The target was a glutaredoxin domain-containing protein from Pentapetalae: MAAVTSLVAENPVVIFSRNNNCPMTHTVNSLITGFGANPVLYYLDRMPNRQQIESALAQLGRQQNQPAVFIGQQFIGGPTEREIETQREATGKRRELQKKSA

The starting design was an 81-residue minibinder: MSDRAKAMAKVVKMALDVFKSLPDIGMEHPLWQKFDAFVGKVDERIKRMAKEGYSLDEINAEIDRKQAEAWAKFTRLAAQQ

This is the structural model for those sequences.
Amino acid sequence: MAAVTSLVAENPVVIFSRNNNCPMTHTVNSLITGFGANPVLYYLDRMPNRQQIESALAQLGRQQNQPAVFIGQQFIGGPTEREIETQREATGKRRELQKKSA
Amino acid sequence: MSDRAKAMAKVVKMALDVFKSLPDIGMEHPLWQKFDAFVGKVDERIKRMAKEGYSLDEINAEIDRKQAEAWAKFTRLAAQQ
Repeated sequence: MAAVTSLVAENPVVIFSRNNNCPMTHTVNSLITGFGANPVLYYLDRMPNRQQIESALAQLGRQQNQPAVFIGQQFIGGPTEREIETQREATGKRRELQKKSA
Repeated sequence: MSDRAKAMAKVVKMALDVFKSLPDIGMEHPLWQKFDAFVGKVDERIKRMAKEGYSLDEINAEIDRKQAEAWAKFTRLAAQQ
């Protein structure tokens, strides 16, 4: 965890890619560059601390077939909007609590 | 995080989420090429909206519409395989 925290703190946009043959990494890099940002790209297969970084990314929910993207130290790639919406609908009955002014 | 950074993050998440719904395909597959082109068009539209002075709320709504469009389009195209 500390290795990932340190790397993402150094740059506003950080991409961790398994290797240089991942097509989704190219798409994401192009999007970010198109917004005028300069992502820092780390290839995990070339890093001596690969195991530590991959373990931390797995704890965050990263799928190994996709790059892990951090924007402003925020991990991009958690549950989809659809998955979040389903969860909220199942547990969203607490709206009446707003009247309690807690 | 700036409004531009928030919009960028949302487009990136849209792309990652839609890609999860595609079958396991490579860069040579026509669906991949259509997906990459669609993402590029969304990027261009969002940049244009920002230049024209649209609010962050309006831009986010457009991204949500494009995500729904992408899901419907690519689910349909994948079913034709």

The site centred on a target helix bearing Pro23, Met24, Thr27, Val28, Leu31, Ile32 and Phe35, flanked by strand residues Val69 and Ile71 and loops carrying Gln66 and Ile76 to Thr80. The binder's first helix laid Met8, Val11, Val12, Leu16 and Phe19 across this largely hydrophobic surface, while its second ran along the target helix. All structures and binding outcomes here are predictions, with no experimental measurements behind them.

## Round 1: Asp17Leu

The Asp17Leu variant was predicted to bind about as well as the starting design, which remained the incumbent. Binder Asp17, in helix 1, had rested against target Thr80; leucine touched neighbouring Pro79 instead, and binder Lys13 lost its hydrogen bond to that proline's backbone. The negative charge seemed dispensable.

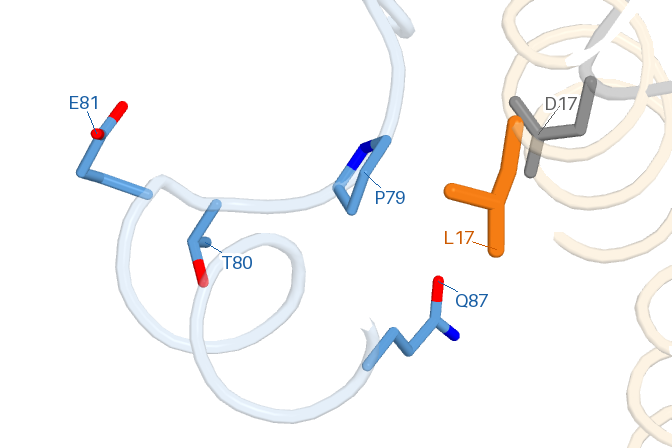
Asp17Leu beside target Pro79 and Thr80, with the old side chain gray, the new one orange and target residues blue. Each close-up shows one of several predicted models, with close polar atoms joined by dashes; some don't hold up in repeat predictions, and the text doesn't count them.

## Round 2: Arg4Lys

With Arg4Lys in place, modelled binding was about the same, and arginine stayed. Both residues hydrogen-bonded from the start of helix 1 to the backbone of target Phe35, so either donor apparently served. Lysine also leaned on Phe35, without evident benefit.

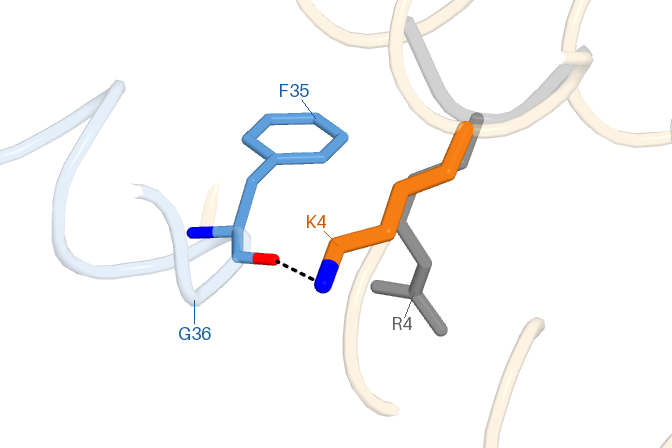
Arg4Lys near target Phe35 and Gly36.

## Round 3: Lys20Arg

Computationally, the binder carrying Lys20Arg bound comparably to the incumbent. Arginine kept lysine's contact with target Gln63 and added a hydrogen bond to the target's Gly77 backbone and a salt bridge to its Glu83. Contacts lost by binder Val12 and Lys13 may have offset these gains, and the mutation was not kept.

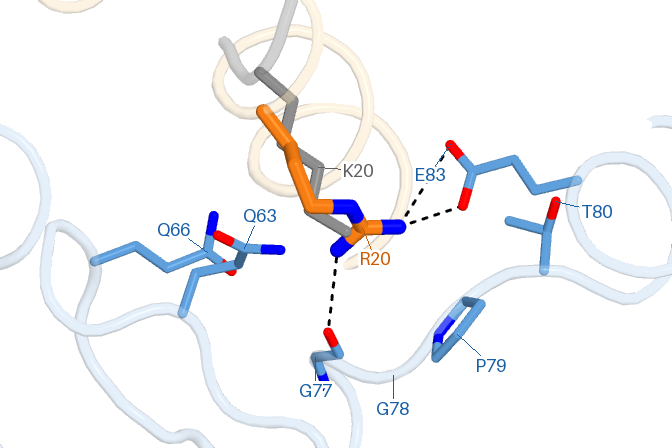
Lys20Arg among target Gln63, Gly77 and Glu83.

## Round 4: Leu16Lys/Phe19Leu

Versus the incumbent, Leu16Lys/Phe19Leu was predicted to bind far worse. Both original residues had covered target Met24 and Gln66, with Leu16 also reaching target Ile76. The variant could not be placed reliably, so its contacts were unknown. Burying a charged lysine was a plausible cost, but shrinking Phe19 could also have contributed.

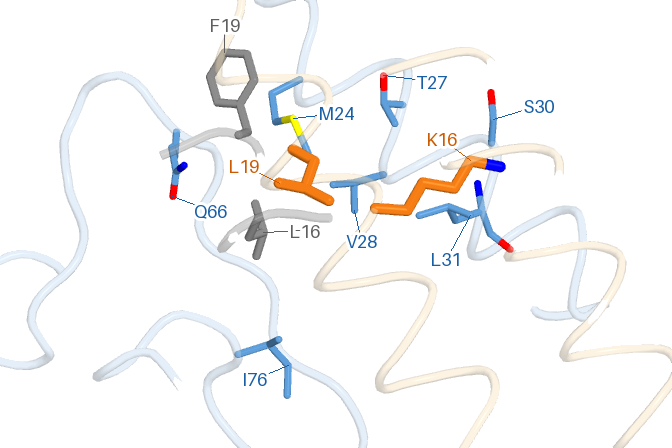
Leu16Lys/Phe19Leu laid onto the earlier design's pose, near target Met24, Gln66 and Ile76.

## Round 5: Val39Met

Adding Val39Met was expected to tighten binding, and this variant became the incumbent. Like valine, methionine sat against target Thr27 and Leu31 from helix 2, while binder Asp43 and Lys47 gained hydrogen bonds to target Ser30. The longer, flexible side chain may have filled the space between the helices more snugly.

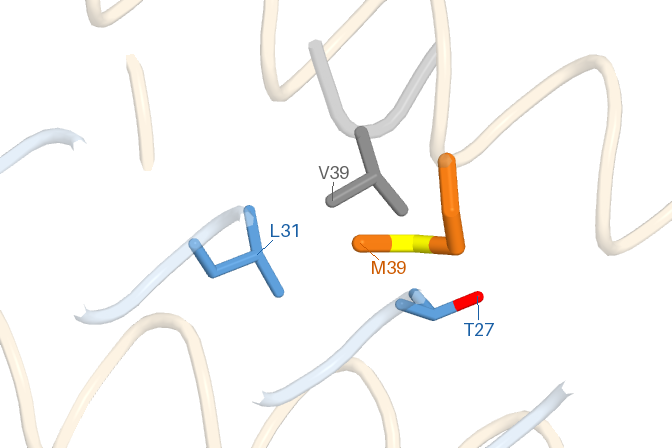
Val39Met facing target Thr27 and Leu31.

## Round 6: Asp17Ser

The predicted verdict on Asp17Ser was weaker binding. Serine gave up aspartate's contact with target Thr80 and found no lasting replacement, and binder Lys13 lost its hydrogen bonds to the backbone of target Gly78 and Pro79. Since leucine had been tolerated here, reaching the loop probably mattered more than charge.

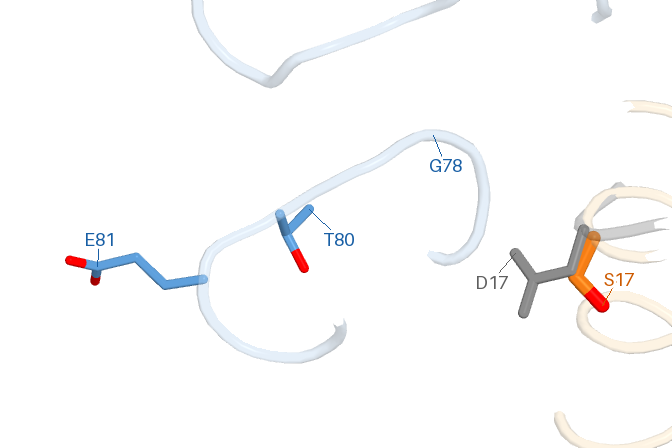
Asp17Ser near target Gly78, Thr80 and Glu81.

## Round 7: Ala9Gly/Phe19Val

The Ala9Gly/Phe19Val variant behaved as a poorer binder in the predictions. Binder Phe19 had spanned target Met24, Asn65 and Gln66, whereas valine reached only Met24. Position 9 merely grazed target Ile71 and Ile76 with either residue. Lost coverage or glycine's tendency to loosen helices could have been responsible; this pair did not separate them.

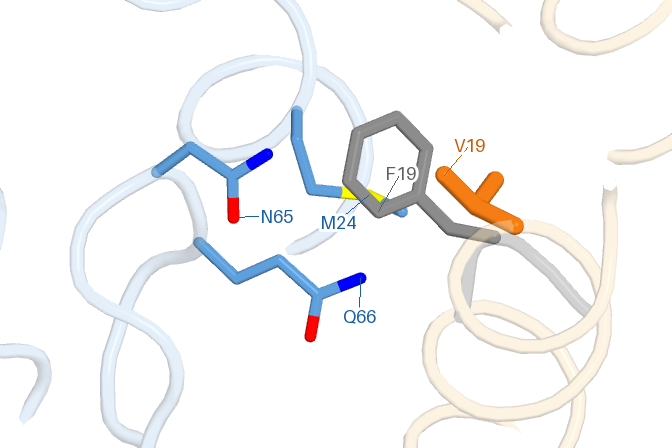
Phe19Val beside target Met24, Asn65 and Gln66.

## Round 8: Phe19Leu

With Phe19Leu alone in place, the binder was again predicted to bind worse. Leucine also held target Met24 but lost Asn65 and Gln66. Hydrophobicity alone seemed insufficient at this position, where the ring offered more reach and surface.

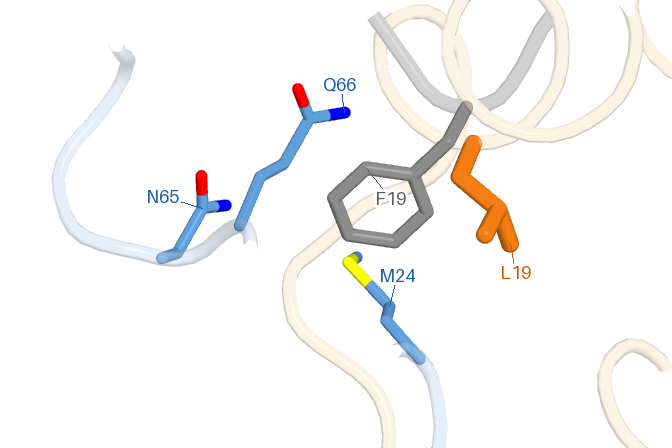
Phe19Leu beside target Met24, Asn65 and Gln66.

## Round 9: Met8Phe

In the calculations, Met8Phe bound comparably to the incumbent and was not kept. The ring preserved methionine's contacts with target Ile32, Phe35 and Ile71, though not Ala37. This greasy pocket apparently accepted more than one large nonpolar shape.

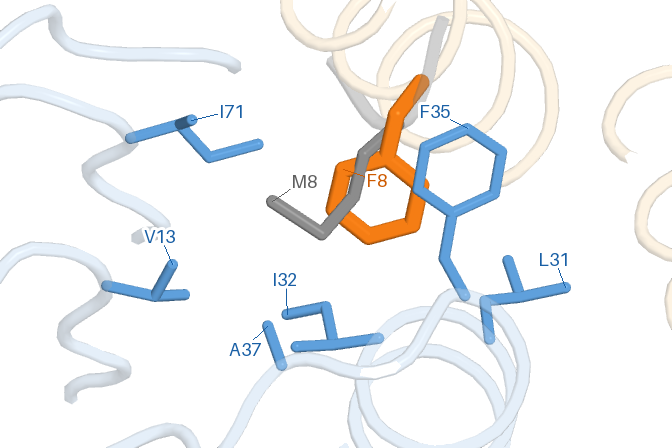
Met8Phe among target Ile32, Phe35, Ala37 and Ile71.

## Round 10: Trp32Phe

Against the incumbent, Trp32Phe was predicted to bind far better, and it was carried forward with Val39Met. Tryptophan, in helix 2, had touched target Pro23 and Met24; phenylalanine touched only Pro23. Elsewhere, binder Leu16, Met27 and Asp43 gained contacts with target Val28, Asn21 and Phe35, respectively, while binder Phe19 left target Gln66 and Asp43 left target Ser30. The smaller ring may have let the whole binder settle differently, although the contacts did not fully explain so large a gain.

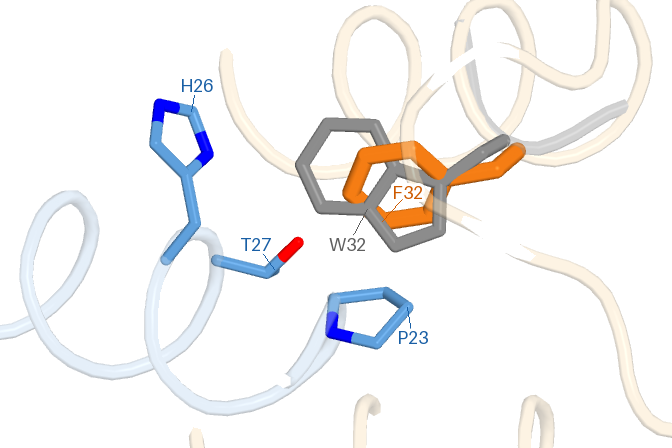
Trp32Phe near target Pro23, His26 and Thr27, with the old binder laid onto the new pose.

## Round 11: Met8Asp/Lys47Glu

Adding Met8Asp/Lys47Glu was expected to make binding much weaker. Aspartate retained only target Phe35 from methionine's pocket. In helix 2, glutamate lost lysine's contact with Phe35 and its hydrogen bond to the target Gly34 backbone. A carboxylate suits neither a hydrophobic pocket nor a backbone carbonyl, so either mutation could have done the damage.

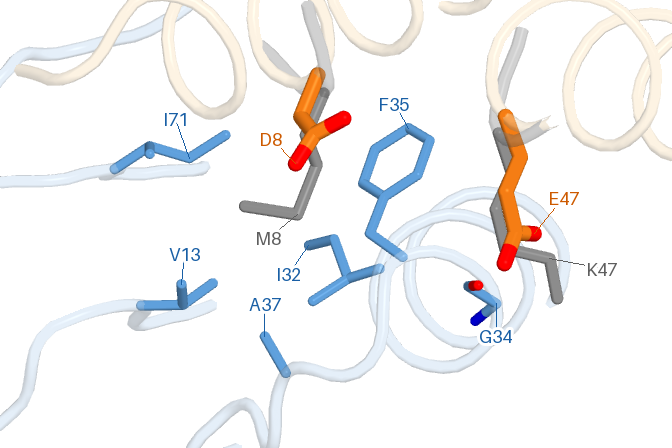
Met8Asp/Lys47Glu with target Ile32, Gly34, Phe35 and Ile71.

## Round 12: Arg4Tyr

The computed verdict on Arg4Tyr was steady binding, so the incumbent stood. Tyrosine reproduced both the packing against target Phe35 and the hydrogen bond to its backbone, suggesting that positive charge was unnecessary here.

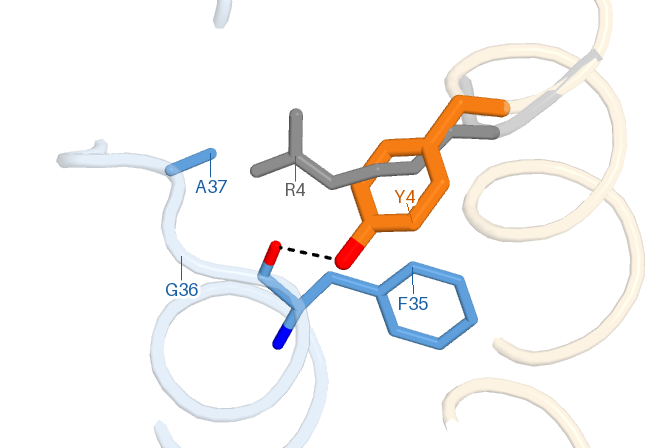
Arg4Tyr near target Phe35, Gly36 and Ala37.

## Round 13: Ser21Val/Asp43Lys

The Ser21Val/Asp43Lys variant behaved as an improved binder in the predictions and became the incumbent. Binder position 21 made no persistent target contact before or after. Lys43, in helix 2, kept aspartate's contacts with target Leu31 and Phe35 and added Gly34, against which binder Lys47 now also rested. Lysine's long aliphatic stem may have covered this end of the target helix better, but neither mutation was tried alone.

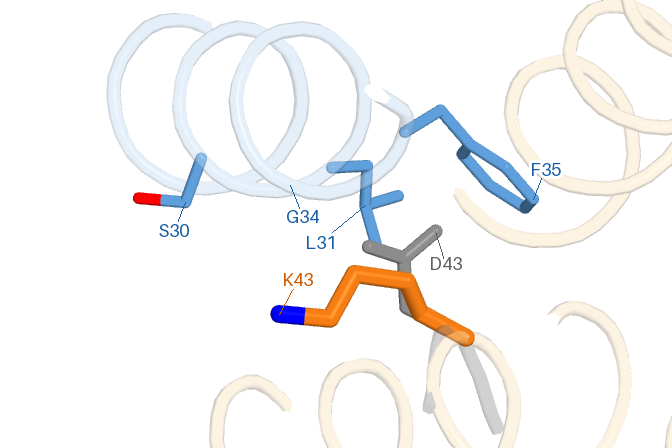
Asp43Lys beside target Leu31, Gly34 and Phe35.

## Round 14: Ala15Leu/Phe19Arg

With Ala15Leu/Phe19Arg in place, predicted binding was about the same, and neither mutation was kept. Binder Ala15 had only brushed the target helix, whereas leucine pressed against its Met24, Thr27, Val28 and Leu31. Arginine retained phenylalanine's contact with target Met24. Its length may have substituted for the ring, or the leucine may have masked a loss.

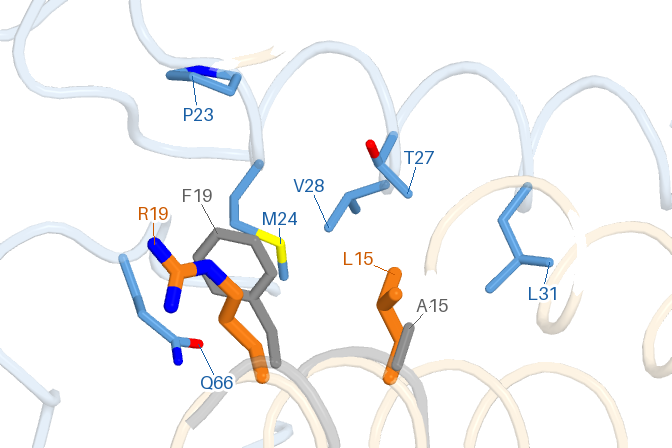
Ala15Leu/Phe19Arg facing target Met24, Thr27, Val28 and Leu31.

## Round 15: Lys13Glu

Computationally, Lys13Glu bound comparably to the incumbent, which stayed. Lysine had lain along target Ile76 and Gly77 and hydrogen-bonded to the Pro79 backbone; glutamate only skimmed Ile76. Binder Asp17 also came close to the like-charged target Glu83. These changes looked unfavourable and did not explain the even result.

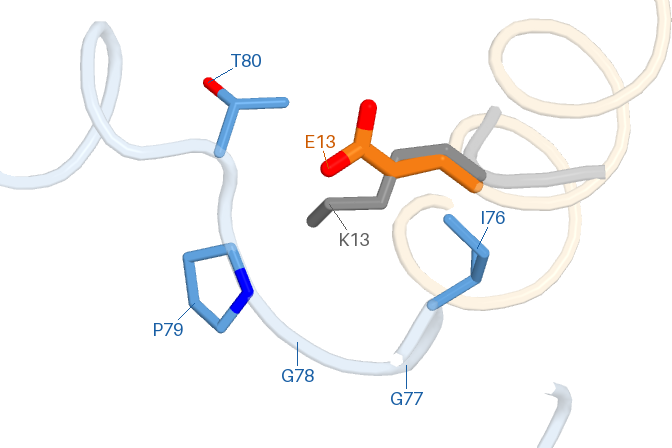
Lys13Glu beside target Ile76, Gly77 and Pro79.

## Round 16: Phe35Val

Versus the incumbent, Phe35Val was predicted to bind worse. The binder's own Phe35, in helix 2, had rested on target Met24, and valine made no sustained contact. It was probably too short, and a new contact between binder Phe19 and target Thr27 did not make up the difference.

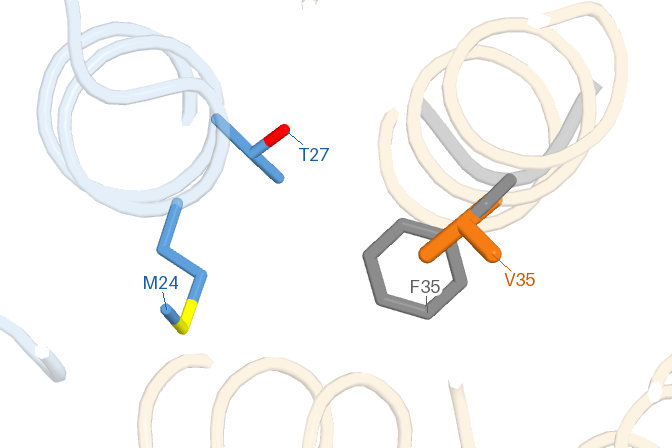
Binder Phe35Val near target Met24 and Thr27.

## The resulting design

The best design came from round 13, carried Ser21Val/Trp32Phe/Val39Met/Asp43Lys, and was predicted to bind far better than the start: MSDRAKAMAKVVKMALDVFKVLPDIGMEHPLFQKFDAFMGKVKERIKRMAKEGYSLDEINAEIDRKQAEAWAKFTRLAAQQ

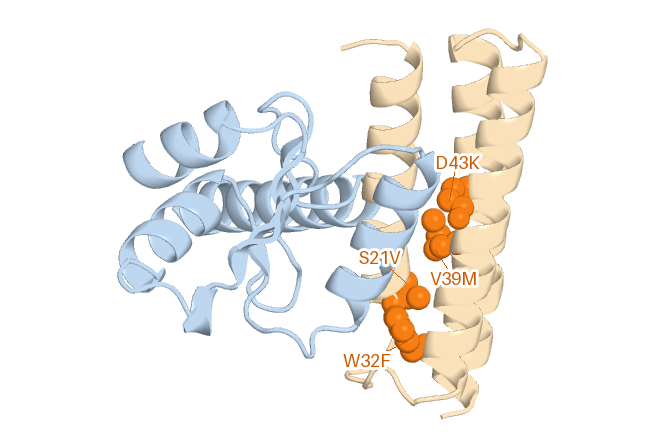
The final complex, with the target pale blue, the binder pale orange and side chains that differ from the start as orange spheres.

For this target, the predictions favoured a broad hydrophobic face spread over two helices. On binder helix 1, that meant a large nonpolar residue at position 8 for the pocket of target Ile32, Phe35 and Ile71, leucine at 16, and phenylalanine over leucine or valine at 19. On helix 2, they favoured phenylalanine over tryptophan at 32, phenylalanine over valine at 35, and methionine over valine at 39, covering the target helix from Pro23 to Leu31. Binder Lys43 and Val21 were supported only as a pair.

The polar rim was more permissive: binder positions 4, 13 and 20 tolerated the substitutions tried, and 17 accepted aspartate or leucine. The predictions argued against shortening binder residues 17, 19 or 35 until they lost their reach and, on the evidence of paired mutations only, against placing charges at 8 or 16 or an acid at 47.